Side-chain replacements in a nanobody directed at a Sel1 repeat protein

A binder for this site on the Sel1 repeat family protein from Parvularcula faces mixed chemistry. Helices expose leucine and methionine among charged and amide side chains, with a loop alongside, so covering the nonpolar surface risks stripping water from polar neighbours.

Target sequence: MSIETRIEEILSAERVPSADEMYRMGIEASTGVEGGGVDLVAAHKWFNLAALQGNEEAMFYRRQITEEMDSRQVAAAQRDAREWLRKHRPAVTPAA

Starting nanobody (VHH): EVQLVESGGGLVQAGGSLRLSCVASGIDIEDSMHAWYRQPPGNERDWVATIDDDLAAYADSVKGRFTVSRDNAKNTLYLQMNSLEPEDTATYYCWDVDSDIWGQGTLVTVSS

Predicted complex (target, then binder):
């Protein structure tokens, strides 16, 4: 996600990342950006949100990085994903 | 052993409804993310819907017409399909995302 894209999201206030954008955010967190570190909790959060919306690569990587995480890290990532959904109201609905 | 078995497919006229079932054994469905996929004849498999705990999401092409649900007591996933169109003709598969186990598929044919 570019700086220009992030600025547009702030100005919009209503724009929610697409599943593909969420997947890319997960990749960035799982590999670390230049000058930053790997954050598997953040990566799992973004992959979980993308996977829920049908991003198949996120479904795969969510499974893969879970093997490198302990149960507390996975629980934190799941909690963060639910909190994100509560705040942003994406195209995810309660199960019937 | 883990198994998923789809049923409920068949022939239906456009505008009609069907409910597909996916019965799981060897796992508890409430502990995993599940998805429905479909493969139209001669085409690649397409995502239809995902369910995880109390959350669901849908492909744009089925939004408002299809509803995914589950009954944890029966260890069964459902896909309610309303307002069916000929373009919905496909073999429908359920998938346990976390264990990477697929069902055998159930054929849905929608005639015009």
């Amino acid at each position: 996600m570019s700086i220009e894209t992030r600025i547009e999201e702030i100005l919009s206030a209503e724009r929610v990342p697409s599943a593909d954008e969420m997947y890319r955010m997960g990749i960035e967190a799982s590999t670390g950006v230049e000058g930053g570190g790997v954050d598997l909790v953040a990566a799992h959060k973004w992959f979980n949100l993308a996977a829920l919306q049908g991003n198949e690569e996120a479904m795969f990587y969510r499974r893969q990085i879970t093997e490198e995480m302990d149960s507390r890290q996975v629980a934190a990532a799941q909690r963060d994903a639910r909190e994100w959904l509560r705040k942003h109201r994406p195209a995810v609905t309660p199960a019937a | 052993e883990v198994q998923l078995v789809e049923s409920g497919g068949g022939l239906v006229q456009a505008g009609g409804s069907l409910r597909l079932s996916c019965v799981a054994s060897g796992i508890d469905i409430e502990d995993s993310m599940h998805a429905w996929y479909r493969q139209p004849p001669g085409n690649e498999r397409d995502w239809v819907a995902t369910i995880d705990d109390d959350l669901a999401a849908y492909a744009d092409s089925v939004k408002g017409r299809f509803t995914v649900s589950r009954d944890n007591a029966k260890n069964t996933l459902y896909l309610q399909m309303n307002s069916l169109e000929p373009e919905d003709t496909a073999t429908y598969y359920c998938w346990d995302v976390d264990s990477d186990i697929w069902g055998q598929g159930t054929l849905v044919t929608v005639s015009s």

All structures, gains, losses and neutral results described here are computed estimates, not measurements. Numbering is sequential along each chain and follows no antibody scheme. Each variant is made from, and compared with, the best design so far, called the incumbent.

Initially, the binder's CDR2 spans target L52, R82 and the loop around T93, while CDR3 meets target M59, R62 and R63. M33 in CDR1 and several framework residues add further contacts.

Variant 1. The predicted effect of A56L on binding is a reduction. Binder A56 lies against target A95 and shares a backbone hydrogen bond with target T93. Leucine may fit this arrangement poorly, but the variant cannot be placed reliably, so the cause is uncertain.

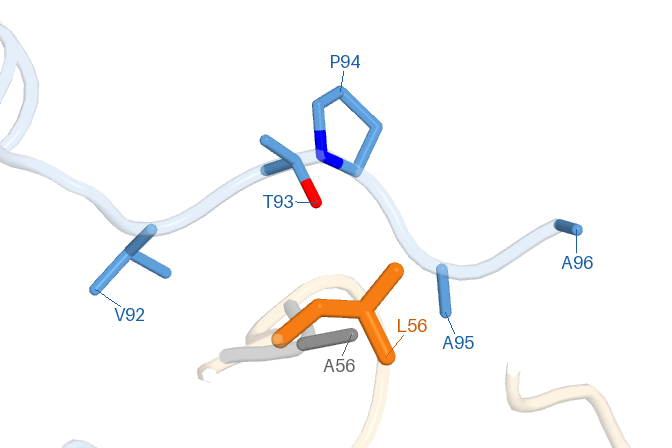
A56L is overlaid on the earlier pose near target T93 and A95, with the old side chain gray, the new one orange and target residues blue. In every panel, a dashed line is a polar contact in that particular model; the discussion ignores those that don't recur across predictions.

Variant 2. For predicted binding, D54R + L55Y + D98S is essentially inconsequential, and the incumbent stays. The binder shifts, losing the D54 backbone bond to target A95 and the D98 salt bridge to target R62. In exchange, Y55 rests on target L85 and R89, and backbone hydrogen bonds form to target Q78 and R82. Gains and losses plausibly cancel.

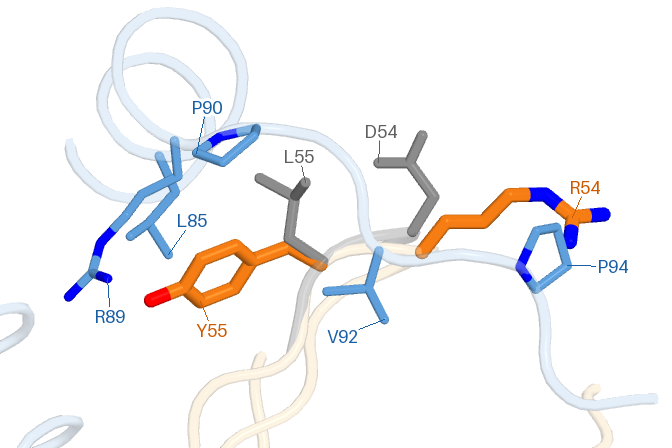
L55Y and D54R are shown near target L85, R89 and V92, with the old binder overlaid on the new pose.

Variant 3. D31G + L55M + A56T is predicted to be a stronger binder and becomes the incumbent. Where L55 touched target L52 and V92, the flexible M55 lies across target L52, A81, R82 and L85. T56 trades its earlier loop contacts for a backbone hydrogen bond to target R89, and binder D52 gains hydrogen bonds to target N48 and Q78. Binder position 31 has no stable contact before or after. Fuller engagement of the helices may explain the gain, although no replacement is isolated.

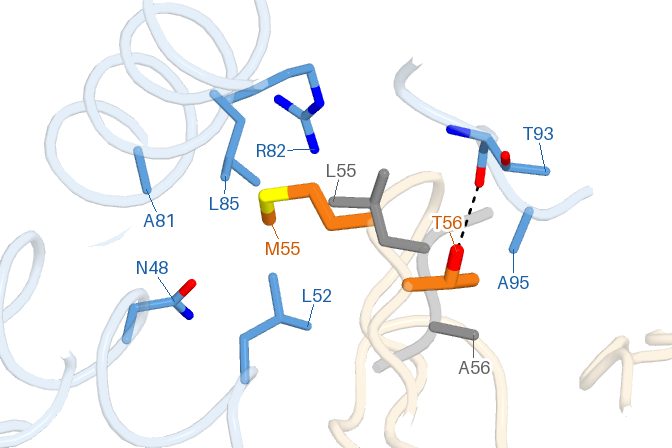
L55M and A56T are shown with target L52, A81, R82, L85 and T93.

Variant 4. The computed effect of I29L + H34T + D52L is a reduction in binding. Neither CDR1 position holds a steady target contact before or after. At binder position 52, leucine only grazes target N48 and Q78, to which aspartate hydrogen-bonded. That loss may be costly in this setting, though changes within CDR1 could also contribute.

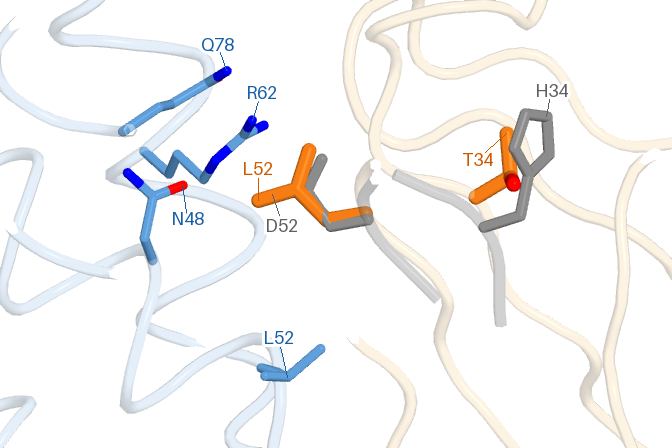
D52L and H34T are shown with target N48, L52, R62 and Q78.

Variant 5. For modelled binding, D53G is harmful. Glycine removes the salt bridge to target R82, and neighbouring binder D52 loses its hydrogen bond to target Q78. The carboxylate probably both pairs with the arginine and helps position this part of CDR2.

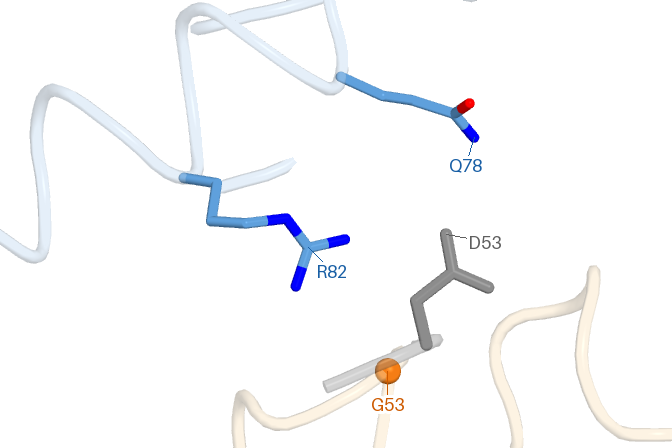
D53G is shown with target Q78 and R82.

Variant 6. M33L + D52L + M55L is predicted to be a far weaker binder. L33 keeps contact with target R62 but not A51, binder L52 gives up the hydrogen bonds to target N48 and Q78, and L55 no longer reaches target A81. Binder A57 also leaves target Q53. These losses may compound, but their shares are unknown.

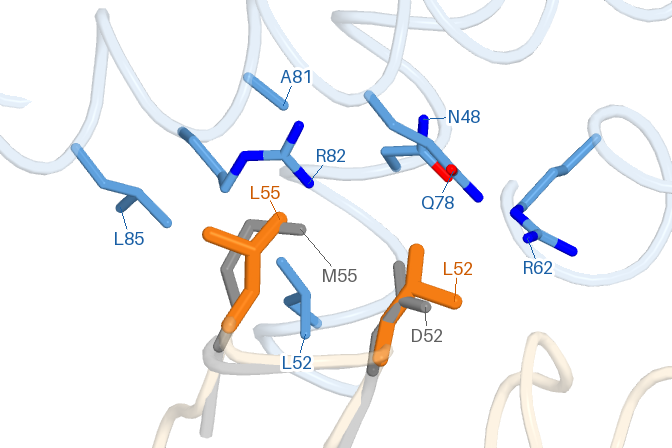
M55L and D52L are shown with target N48, Q78, A81 and L85.

Variant 7. Judged against the incumbent, the expected effect of D52L + D53N + M55L is reduced binding. The leucines again forfeit the hydrogen bonds to target N48 and Q78 and the contact with target A81. N53 resembles aspartate in shape but lacks the charge for a salt bridge to target R82, so weaker polar anchoring is a plausible contributor.

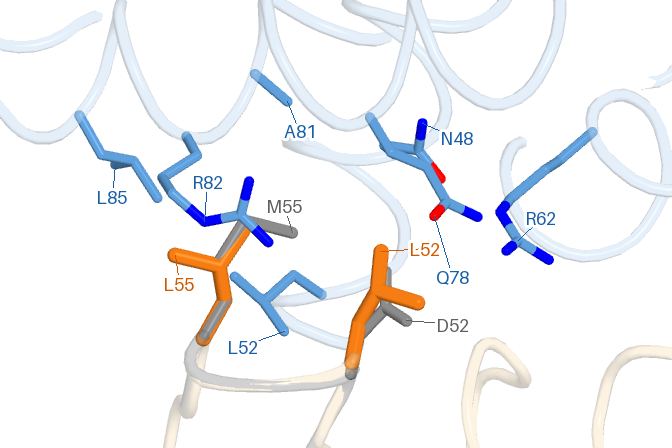
M55L and D52L appear beside target N48, L52, Q78 and R82.

Variant 8. For predicted binding, T56A + V97I + D98G is very harmful. In the incumbent, the T56 backbone bonds to target R89, V97 engages target M59 and R63, and D98 pairs with target R62. Glycine cannot keep that charge pair and may loosen CDR3, but no dependable model of the complex emerges to confirm this.

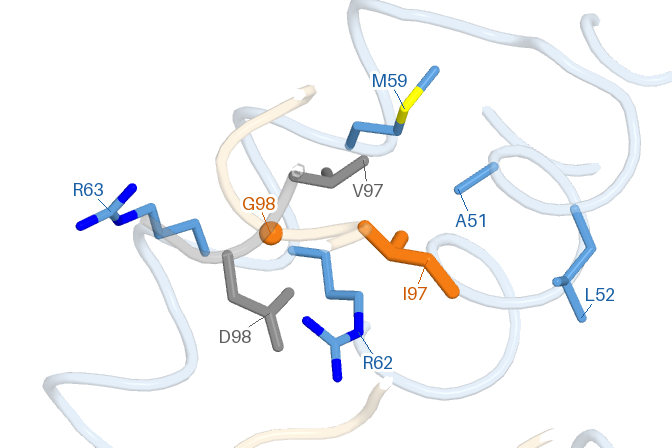
V97I and D98G are shown with target M59, R62 and R63.

Variant 9. D53I + D54N + T56L is modelled as a much weaker binder. The incumbent's D53 and D54 both form salt bridges with target R82, and both charges disappear. The binder shifts, bringing N54 to target L85 and A91, and L56 to target V92 and T93, while hydrogen bonds to target E56 and N48 are lost. The new contacts apparently cannot repay the polar losses.

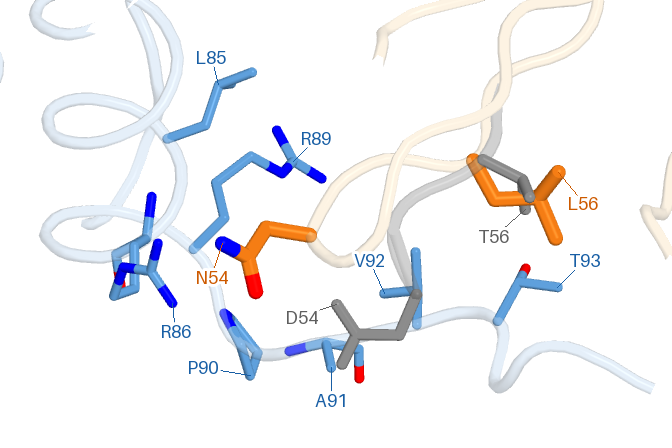
D54N and T56L are shown near target L85, A91, V92 and T93, with the old binder overlaid on the new pose.

Variant 10. The predicted effect of A57G on binding is an improvement, and it is carried forward. Alanine lay against target L52 and Q53, whereas glycine only brushes the former. Framework W47 now reaches target L52, while binder T50 loses its hydrogen bond to that residue's backbone. Removing the methyl group may provide room or backbone freedom for the tryptophan to settle against the leucine.

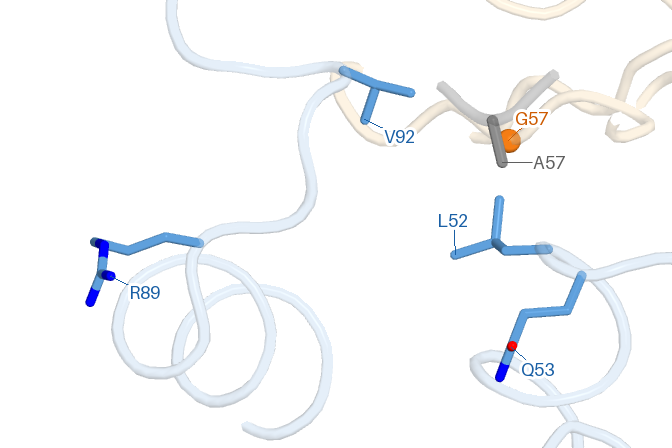
A57G is shown with target L52, Q53, R89 and V92.

Variant 11. For computed binding, M33Y is severely harmful. Binder M33 fits among target N48, A51 and R62, where a rigid aromatic ring may be too bulky. The variant has no trustworthy placement, so crowding remains an inference.

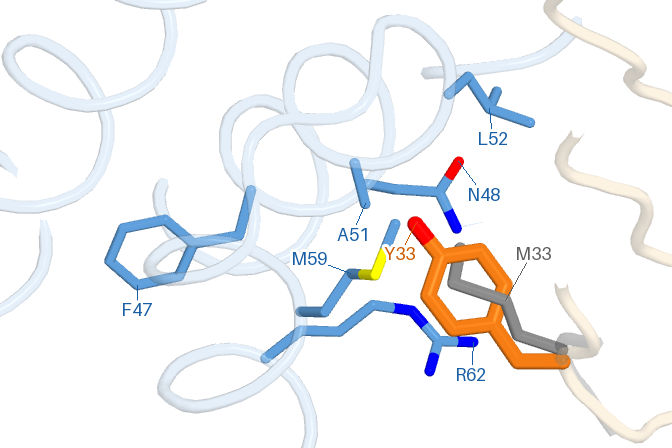
M33Y is overlaid on the earlier pose near target N48, A51 and R62.

Variant 12. G57A + Y58L + V97Y is expected to be a far weaker binder. Binder G57 and Y58 had only glancing contact with target L52, while V97 engaged target M59 and R63. The variant undoes a favourable replacement and adds bulk to CDR3. Either could matter, but its binding geometry is unresolved.

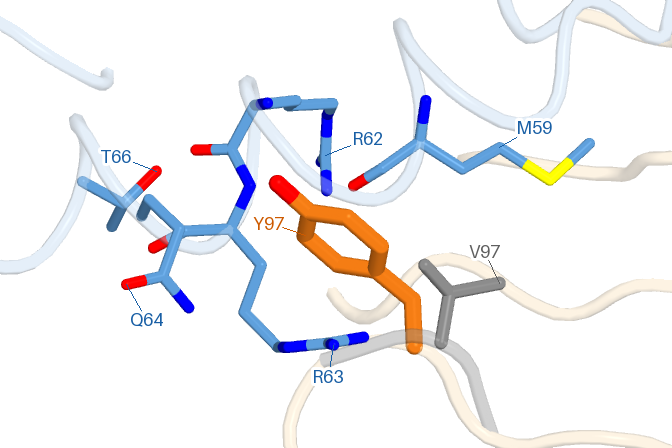
V97Y is overlaid on the earlier pose near target M59, R62 and R63.

Variant 13. The modelled effect of T50L + D54N + M55L is a large reduction in binding. The binder adopts a different pose. L50 touches target L52 and Q53 but lacks the threonine's hydrogen bond to the target A51 backbone, N54 loses target R82, and L55 contacts only target L85 and R89. The replaced residues probably help set the binder's orientation together.

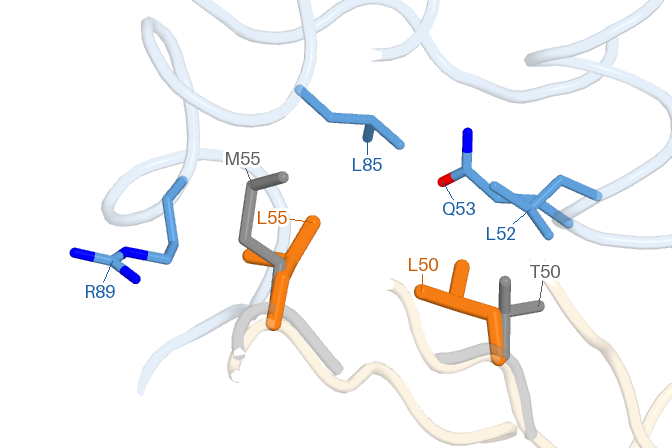
M55L and T50L are shown near target L52, Q53, L85 and R89, with the old binder overlaid on the new pose.

Variant 14. For predicted binding, D54L is very harmful. Leucine still lies against target R82 but cannot pair with its charge. Binder D53 also loses its salt bridge to that arginine, and binder D52 its bonds to target R62 and Q78. D54 therefore seems to support a polar network that nonpolar contact alone cannot sustain.

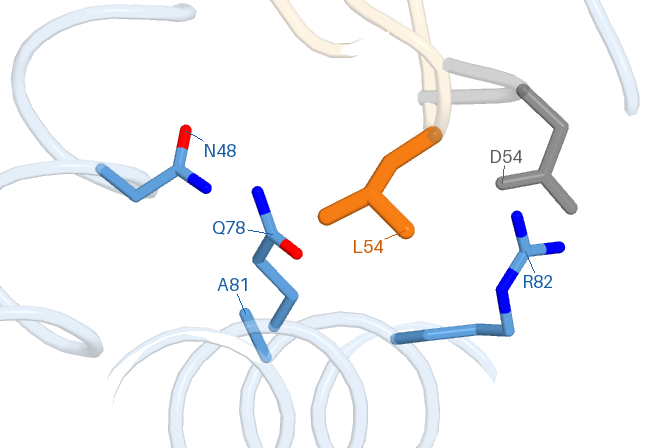
D54L is shown with target N48, Q78, A81 and R82.

Variant 15. S32D + M33L + D52L is computed to be a stronger binder and becomes the incumbent. L33 leaves target N48 and A51 for M59 while keeping R62, and binder L52 now fits against target N48 and Q78 in place of the aspartate's polar bonds. Binder A35 and T50 gain packing with target M59 and A51, respectively, and framework R45 pairs with target E56. Binder position 32 still has no steady contact. Both leucines also occur in variant 6, so their value appears to depend on context, here D32, M55 and G57.

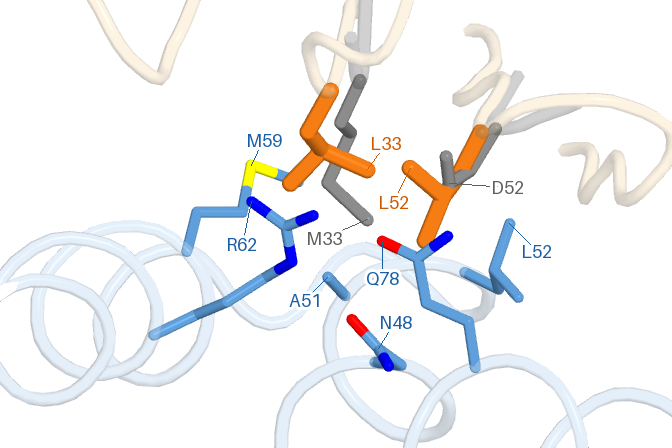
D52L and M33L are shown with target N48, M59, R62 and Q78.

Variant 16. The predicted effect of L52F + Y58W + D98K is a large reduction in binding. F52 adds contact with target L52, which W58, like the tyrosine, only skims. K98 loses the salt bridge to target R62, although binder D32 picks one up. Binder A35, D53 and D54 also lose contacts. A positive charge near the target's arginines and crowding in CDR2 are both plausible causes.

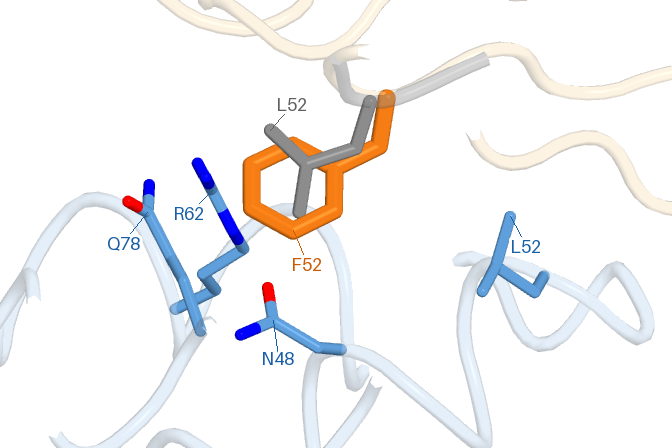
L52F is shown with target N48, L52, R62 and Q78.

Variant 17. D53Q + D54W + V97W is modelled as a much weaker binder. It removes both carboxylates paired with target R82 and puts a large ring where valine met target M59. No reliable complex is obtained, but the charge losses alone would be expected to hurt, given variants 5 and 14.

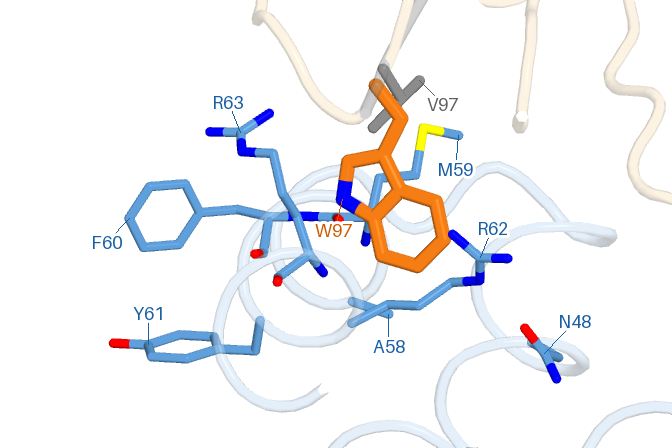
V97W is overlaid on the earlier pose near target M59, R62 and R63.

The best design overall is variant 15, which carries D31G + S32D + M33L + D52L + L55M + A56T + A57G. It is predicted to bind far better than the starting nanobody, and its interface is modelled with confidence.

Final sequence: EVQLVESGGGLVQAGGSLRLSCVASGIDIEGDLHAWYRQPPGNERDWVATILDDMTGYADSVKGRFTVSRDNAKNTLYLQMNSLEPEDTATYYCWDVDSDIWGQGTLVTVSS

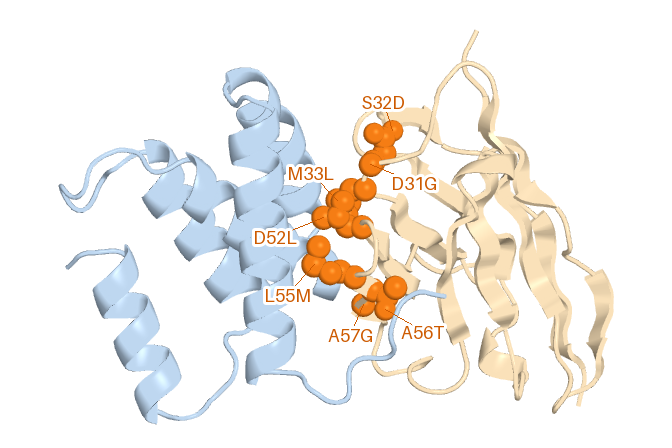
The final complex shows the target in pale blue and the binder in pale orange, with side chains that differ from the start as orange spheres.

The predictions favour acidic side chains facing the target's arginines, with moderately sized nonpolar residues alongside. The clearest case is binder D53 and D54 at target R82, each supported by a single replacement. Binder D98 pairs with target R62, though its contribution is never isolated and one shifted variant does without it. Framework Y37 and R45 provide polar partners for target E56, while binder T50 and T56 hydrogen-bond to the target backbone at A51 and T93.

For packing, the models favour binder M55 across target L52, A81, R82 and L85, glycine at binder position 57 with W47 against target L52, and binder L33, A35, W95 and V97 around target M59. Leucine at binder positions 33 and 52 is favoured only in the final combination. The predictions argue against removing either charge that faces target R82, placing tyrosine at binder position 33, or placing leucine at 56. Less certainly, because the evidence comes from combined replacements, they also disfavour a return to leucine at binder position 55, large aromatic rings at 97 and a positive charge at 98.